Fitting a helical minibinder to a bacteriophage protein

A surface made largely of loops asks a binder to cover nonpolar side chains while satisfying the backbone groups and charges scattered among them. The target here, a bacteriophage protein from Enterobacterales, posed this problem at a site where several loops met a short helix. All structures and binding effects described here were computed predictions, not measurements.

Target sequence: MTGSSILFTPDFGYAGAVTRPSHSTIEPVVMNTDKPFAGDGLMGKKVGGKFVPLEEGDAATAFFGIRVRSYPFMSDSDLARQLSVPYNHTGDALVRGYISVKVNAGTVADNGPVFVRVKAGTSTKPIGGFEAVADATAENTVQLTNARFIGAADANGVAEIAYNI

Starting minibinder, 74 residues: QSLVSVVRDALERVYEGEAGFEESLDRLVEDLRGFSKEDVRKVVRRFKFWAKMEPGEREDYEEMVRRLEREFLQ

In silico complex, binder last:
Amino acid sequence: MTGSSILFTPDFGYAGAVTRPSHSTIEPVVMNTDKPFAGDGLMGKKVGGKFVPLEEGDAATAFFGIRVRSYPFMSDSDLARQLSVPYNHTGDALVRGYISVKVNAGTVADNGPVFVRVKAGTSTKPIGGFEAVADATAENTVQLTNARFIGAADANGVAEIAYNI
Amino acid sequence: QSLVSVVRDALERVYEGEAGFEESLDRLVEDLRGFSKEDVRKVVRRFKFWAKMEPGEREDYEEMVRRLEREFLQ
């Protein structure tokens, strides 16, 4: 994706930004147009070869990767392709590396635990969203044994995580 | 100026520019006046899909679609 970084200027107010691309593995994925993600920086799974949001009750074994923010577009060739193909909805999933996520509950601590919500989702604490504390009802969130927060959350509640590193 | 570059510049203005969303959209409309209705339909079709698939930008894409349809396709 050479030459496209000038379209990428999010501060830490955006979830789903790959913060250290040279230390991250991003897999291109086919999206399911009938099951859109509610936001960027949410955990997802693969069903029938397509990357889709988590659903209530999913186990951590279903997790595939984190929805990478699509904007800005990286190259003219990617944009030309997308303008030409009405049905091709591709995206990116981070399967290993460093990414920003919105932290929907708890206080982020450097090197602190990372939780993903799998039950009792709300608009402010969606299924597949990230939290810095276990839910009071233990089955509602899953601690990722392979992730940690890096530094602190910004003013918008967005923090960097290391995932599968 | 190609259709690709017009769309890329518009998105960059929305995300990186100091101008507000409405001014950025006015510029997109002006830039597209040199293109065919079929080219504008390609842009509208893609923005509709992005409104569905890019929830953080849904309202922006929906507003761009409404404006482009009004200006070029009505």
């Amino acid at each position: 994706m050479t030459g496209s970084s000038i379209l990428f200027t999010p501060d830490f107010g955006y979830a789903g930004a790959v913060t250290r691309p040279s230390h991250s593995t991003i897999e291109p994925v086919v999206m399911n147009t009938d099951k859109p993600f509610a936001g960027d920086g949410l955990m997802g799974k693969k069903v029938g070869g397509k990357f889709v949001p988590l659903e209530e009750g999913d186990a951590a074994t279903a997790f595939f990767g984190i929805r990478v923010r699509s904007y800005p577009f990286m190259s003219d060739s990617d944009l030309a392709r997308q303008l030409s193909v009405p049905y091709n909805h591709t995206g990116d999933a981070l399967v290993r590396g460093y990414i920003s996520v919105k932290v929907n509950a708890g206080t982020v601590a450097d090197n602190g635990p990372v939780f993903v919500r799998v039950k009792a989702g709300t608009s402010t604490k969606p299924i597949g969203g990230f939290e810095a504390v276990a839910d009071a009802t233990a089955e509602n969130t899953v601690q990722l044994t392979n992730a940690r927060f890096i530094g602190a959350a910004d003013a918008n509640g967005v923090a960097e995580i290391a995932y599968n590193i | 100026q190609s259709l690709v570059s017009v769309v890329r510049d518009a998105l960059e203005r929305v995300y990186e520019g100091e101008a507000g969303f409405e001014e950025s959209l006015d510029r997109l409309v002006e830039d597209l006046r040199g293109f065919s209705k079929e080219d504008v339909r390609k842009v509208v079709r893609r923005f509709k899909f992005w409104a569905k698939m890019e929830p953080g930008e849904r309202e922006d894409y929906e507003e761009m679609v409404r404006r482009l349809e009004r200006e070029f396709l009505q």

The binder approached through its first and third helices and the loop after the third. Each candidate carried changes to the best binder so far, called the template.

The first candidate carried Y61T in the fourth helix, where Tyr61 had no steady contact with the target. When introduced into this binder, the change was predicted to impair binding. No reliable binding arrangement emerged. Interface contacts did not explain this, although the ring may have supported the binder's own fold.

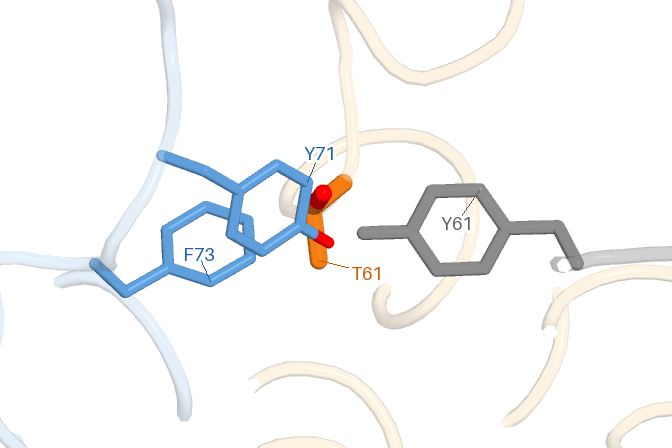
Y61T is overlaid on the template's pose near target Tyr71 and Phe73, with the old side chain gray, the new one orange and target residues blue. Dashes in these pictures mark polar contacts in a single prediction; only those that persist from model to model count as bonds in the text.

M53R replaced a third-helix methionine that lay against target Thr33, Pro36 and His89 and hydrogen-bonded through its backbone to target Arg67. The predicted effect was weaker binding. The binder's placement became uncertain, perhaps because a charged group suited this niche poorly so near Arg67.

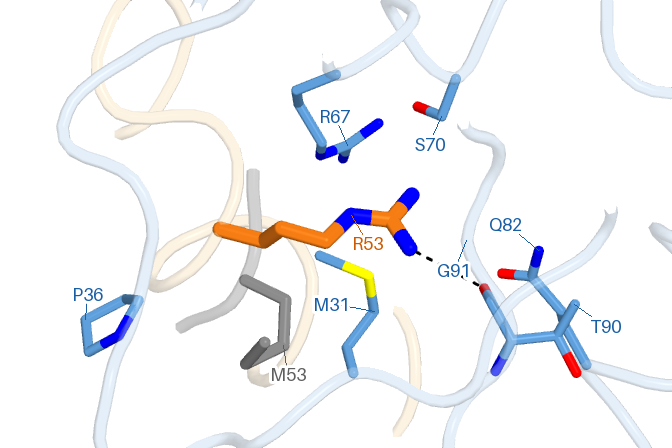
M53R is shown with target residues including Pro36, Arg67 and Ser70.

Y15M altered the first helix, where Tyr15 only grazed target Tyr71. After this change, the binder was predicted to bind far more tightly, and the candidate became the template. Met15 settled against target Ser70 and Tyr71, binder Arg8 gained contact with target Phe73, and binder Trp50 and Glu54 reached target Pro72. The flexible methionine probably fitted this loop better than a rigid ring.

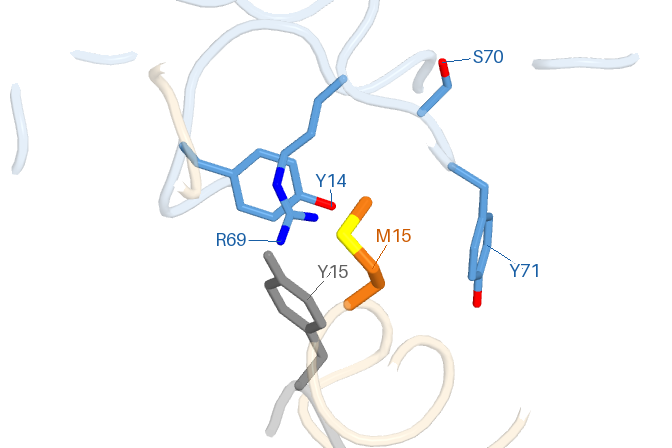
Y15M is shown beside target Arg69, Ser70 and Tyr71.

W50Y changed a third-helix tryptophan that touched target Pro72, Phe73 and Leu79 and hydrogen-bonded to Gln82. The modeled complex suggested much looser binding than the template's. Tyr50 kept Phe73 and the hydrogen bond but exchanged Pro72 and Leu79 for target Ser70. The binder shifted, and its Arg8 lost packing against target Phe73 and Asp76. In this background, the smaller ring apparently favored a poorer seating.

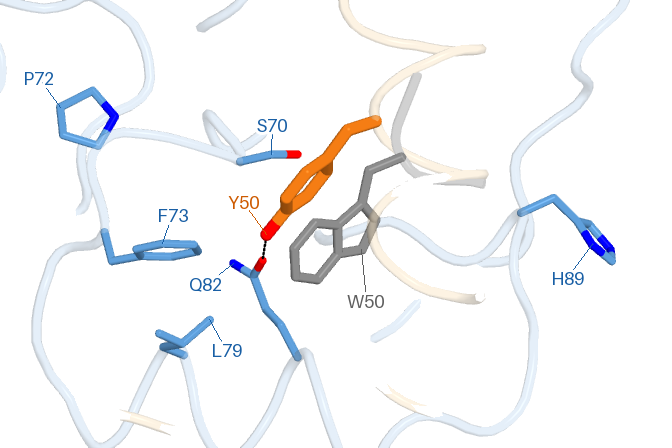
W50Y is shown among target Ser70, Pro72, Phe73, Leu79 and Gln82.

R46L replaced a third-helix arginine that rested on target Gln82 and Leu83 and hydrogen-bonded to the Gln82 side chain and the backbone of Gln82 and Val85. With this change, the binder's predicted hold loosened. Leucine retained the packing but could not make those bonds, which probably explained why the binder moved and its Trp50 lost contact with target Phe73.

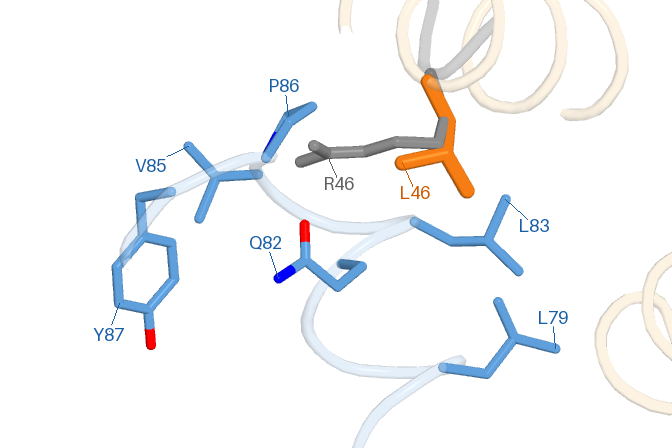
R46L is shown near target Gln82, Leu83 and Val85.

M53F put an aromatic ring where methionine met target Thr33, Pro36 and His89. Relative to the template, it greatly weakened the computed association. The binder could not be placed with confidence. Since phenylalanine is also nonpolar, the niche seemed to require methionine's slender, flexible shape as well.

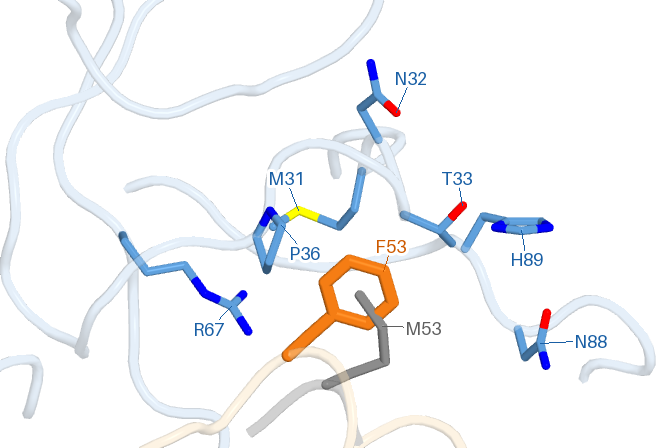
M53F is shown with target Thr33, Pro36, Arg67 and His89.

The next candidate combined V14Q and R46T. Binder Val14, in the first helix, had no stable target contact, whereas Arg46 bonded to target Gln82 and Val85. Introduced together, the changes were predicted to impair binding. Gln14 merely brushed target Tyr71. Thr46 still touched target Leu83 and bonded to the Gln82 backbone, but lacked arginine's other hydrogen bonds. Its short reach was a plausible cause, though the two changes were not separated.

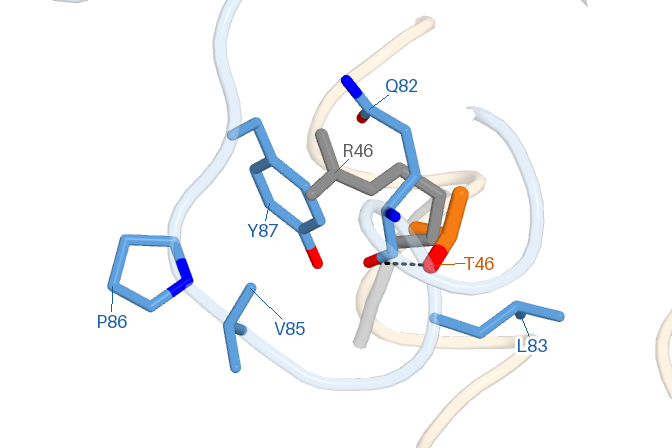
R46T is shown beside target Gln82, Leu83 and Val85.

V4T and K42W both faced the target's helix. Val4, in the binder's first helix, touched target Asp76, Leu79 and Ala80, while Lys42, in the third, touched target Leu83. The expected effect was much weaker binding. No dependable complex was obtained. A hydroxyl in a largely nonpolar contact, a bulky indole, or both could have been responsible.

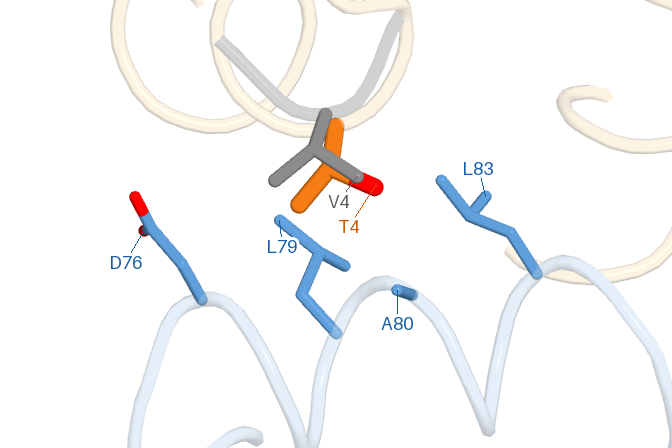
V4T is overlaid on the template's pose near target Asp76, Leu79, Ala80 and Leu83.

R46G removed the side chain that engaged target Gln82, Leu83 and Val85. After this change, the binder was predicted to bind far more loosely. It had no well-defined position on the target. Glycine offers neither the packing nor the side-chain hydrogen bonds, and it may also have destabilized the helix.

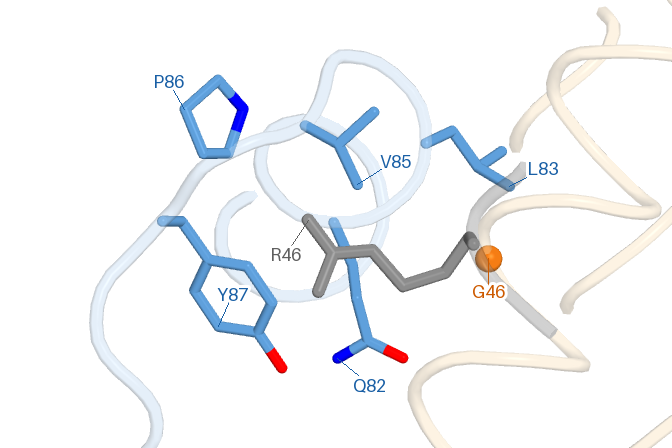
R46G is shown with target Gln82, Leu83 and Val85.

R45H and F49K came together in the third helix, where Arg45 bonded to the backbone of target Leu83 and Phe49 lay against target Thr33 and His89. The model suggested that the pair greatly loosened binding. His45 made no steady contact, Lys49 met target Tyr87 instead, and the displaced binder lost the contact between its Met15 and target Tyr71. Either the missing hydrogen bond or the missing ring could have contributed.

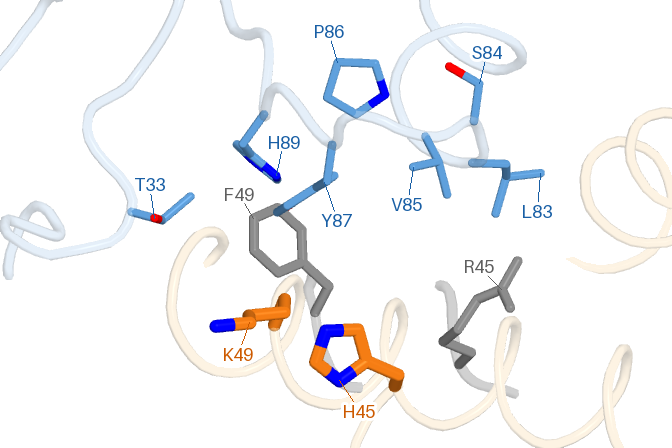
R45H and F49K are shown with target Thr33, Leu83, Tyr87 and His89.

A19E changed an alanine in the loop after the first helix that had no lasting contact with the target. With this change, the predicted hold tightened, and the candidate became the template. Glu19 made no lasting contact either, so the contacts left the gain unexplained.

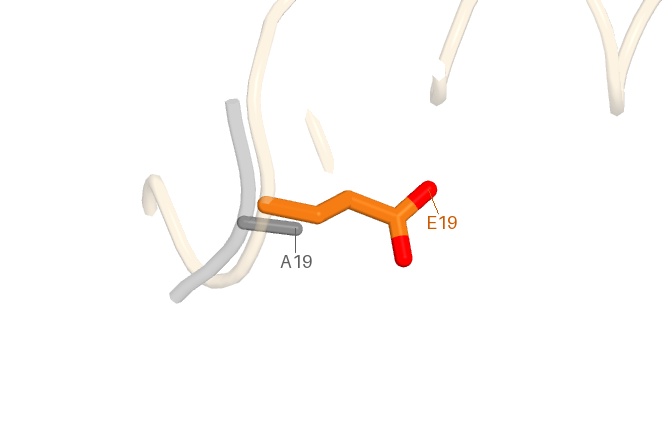
A19E is shown with no target residue close enough to draw.

M15Y and E16L altered neighbors in the first helix. Met15 now lay along target Arg69, Ser70 and Tyr71, and Glu16 hydrogen-bonded to that tyrosine. Relative to the template, the pair weakened the predicted association. Tyr15 touched only Tyr71, Leu16 had no steady partner, and binder Glu12 lost its contact with Tyr71. This agreed with the earlier preference for methionine, although the lost hydrogen bond may also have mattered.

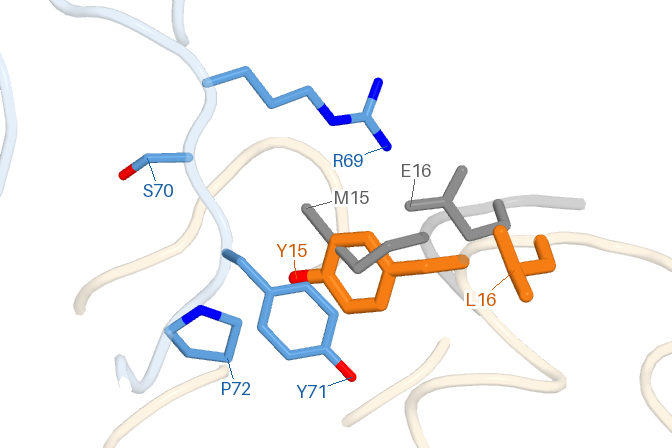
M15Y and E16L are shown along target Arg69, Ser70, Tyr71 and Pro72.

P55Y replaced the proline just beyond the third helix, which sat against target Ala38 and Gly39. When introduced, it was predicted to impair binding severely. No convincing docked arrangement remained. Tyrosine may have been too large for this close approach, or the loop may have needed proline's backbone restraint.

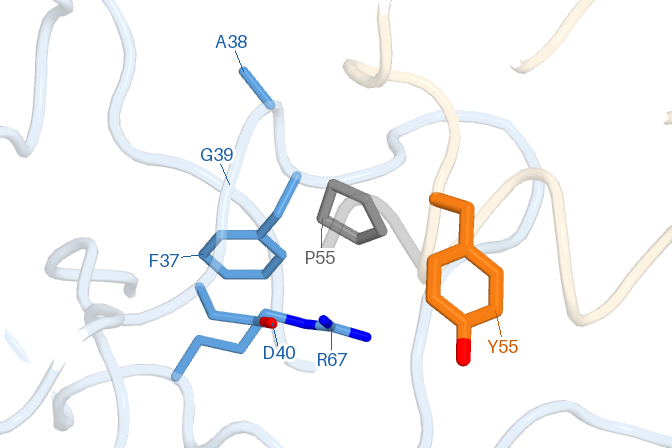
P55Y is overlaid on the template's pose near target Phe37, Ala38, Gly39 and Asp40.

Another candidate paired D9E with W50Y. Binder Asp9, in the first helix, had no steady target contact, while Trp50 still touched target Pro72, Phe73 and Leu79 and bonded to Gln82. The predicted effect was stronger binding, and both changes entered the template. Tyr50 lay against target Pro72, Gln82 and His89 and kept the hydrogen bond. Binder Leu11 gained target Leu79, although binder Arg46 lost its bond to the Gln82 side chain. W50Y alone had fared badly before Glu9 and Glu19 were present, so its effect seemed to depend on background. Neither glutamate steadily touched the target, leaving the cause unclear.

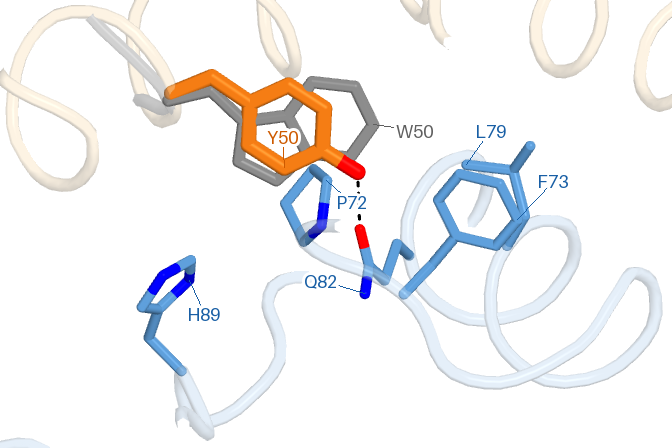
W50Y is shown among target Pro72, Phe73, Leu79, Gln82 and His89.

R45N shortened the third-helix side chain that bonded to the backbone of target Leu83. The modeled complex indicated much looser binding than the template's. Asn45 had no stable contact, and binder Val7, Leu11 and Glu12 lost their respective contacts with target Leu83, Leu79 and Tyr71. Arginine's long reach probably helped seat both helices.

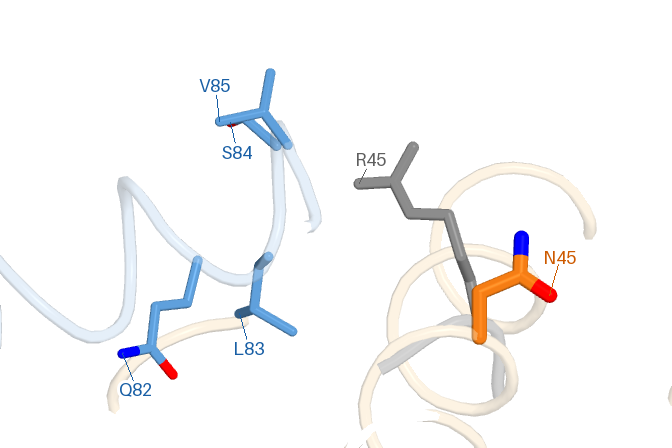
R45N is shown near target Gln82, Leu83, Ser84 and Val85.

P55Q placed a flexible polar residue where proline met target Ala38 and Gly39. Relative to the template, it greatly weakened the computed association. As with tyrosine, the binder's position was unresolved, suggesting that proline's compact, constrained ring was what this loop required.

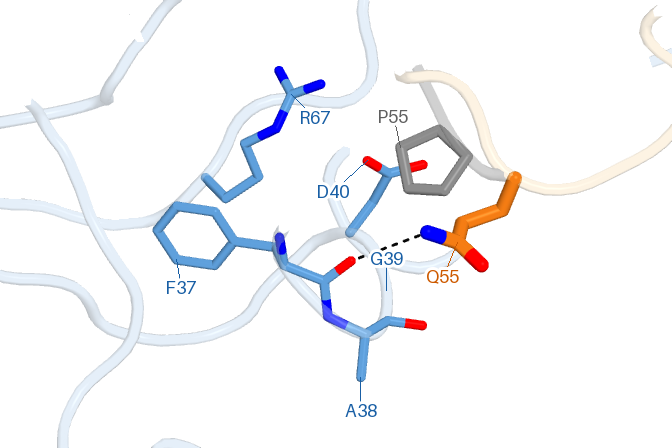
P55Q is shown beside target Phe37, Ala38, Gly39 and Asp40.

The best design carried D9E, Y15M, A19E and W50Y. It had a confidently modeled interface and was predicted to bind far better than the starting binder.

Final sequence: QSLVSVVREALERVMEGEEGFEESLDRLVEDLRGFSKEDVRKVVRRFKFYAKMEPGEREDYEEMVRRLEREFLQ

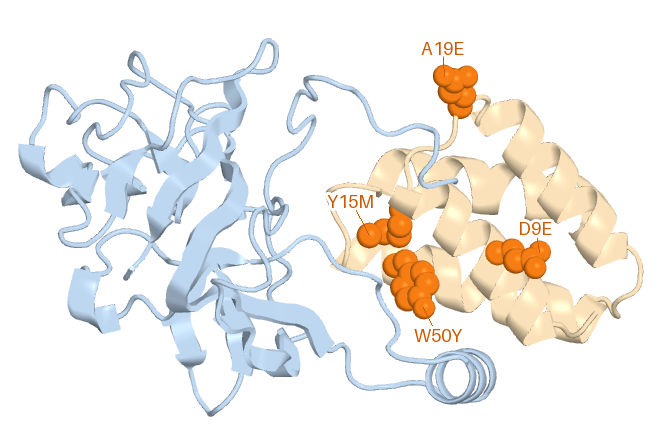
The final complex is shown with the target pale blue, the binder pale orange and the side chains that differ from the start as orange spheres.

The predictions favored a binder that covered the target's helix at Leu79 and Leu83 with nonpolar side chains, here Leu3, Val4, Val7 and Leu11, beside a salt bridge from binder Arg8 to target Asp76. Long hydrogen-bond donors, binder Arg45 and Arg46, reached the target backbone at that helix's end. Flexible Met15 and polar Glu16 on the binder suited the loop around target Tyr71. Binder positions 49 and 50 held aromatic rings, with the latter bonding to target Gln82 and the choice of tyrosine or tryptophan depending on background. Binder Met53 and Pro55 fitted closely against the target loop from Thr33 to Gly39. The predictions argued against shortening the arginines at 45 or 46, restoring tyrosine at 15, putting a positive charge or a ring at 53, and replacing the proline.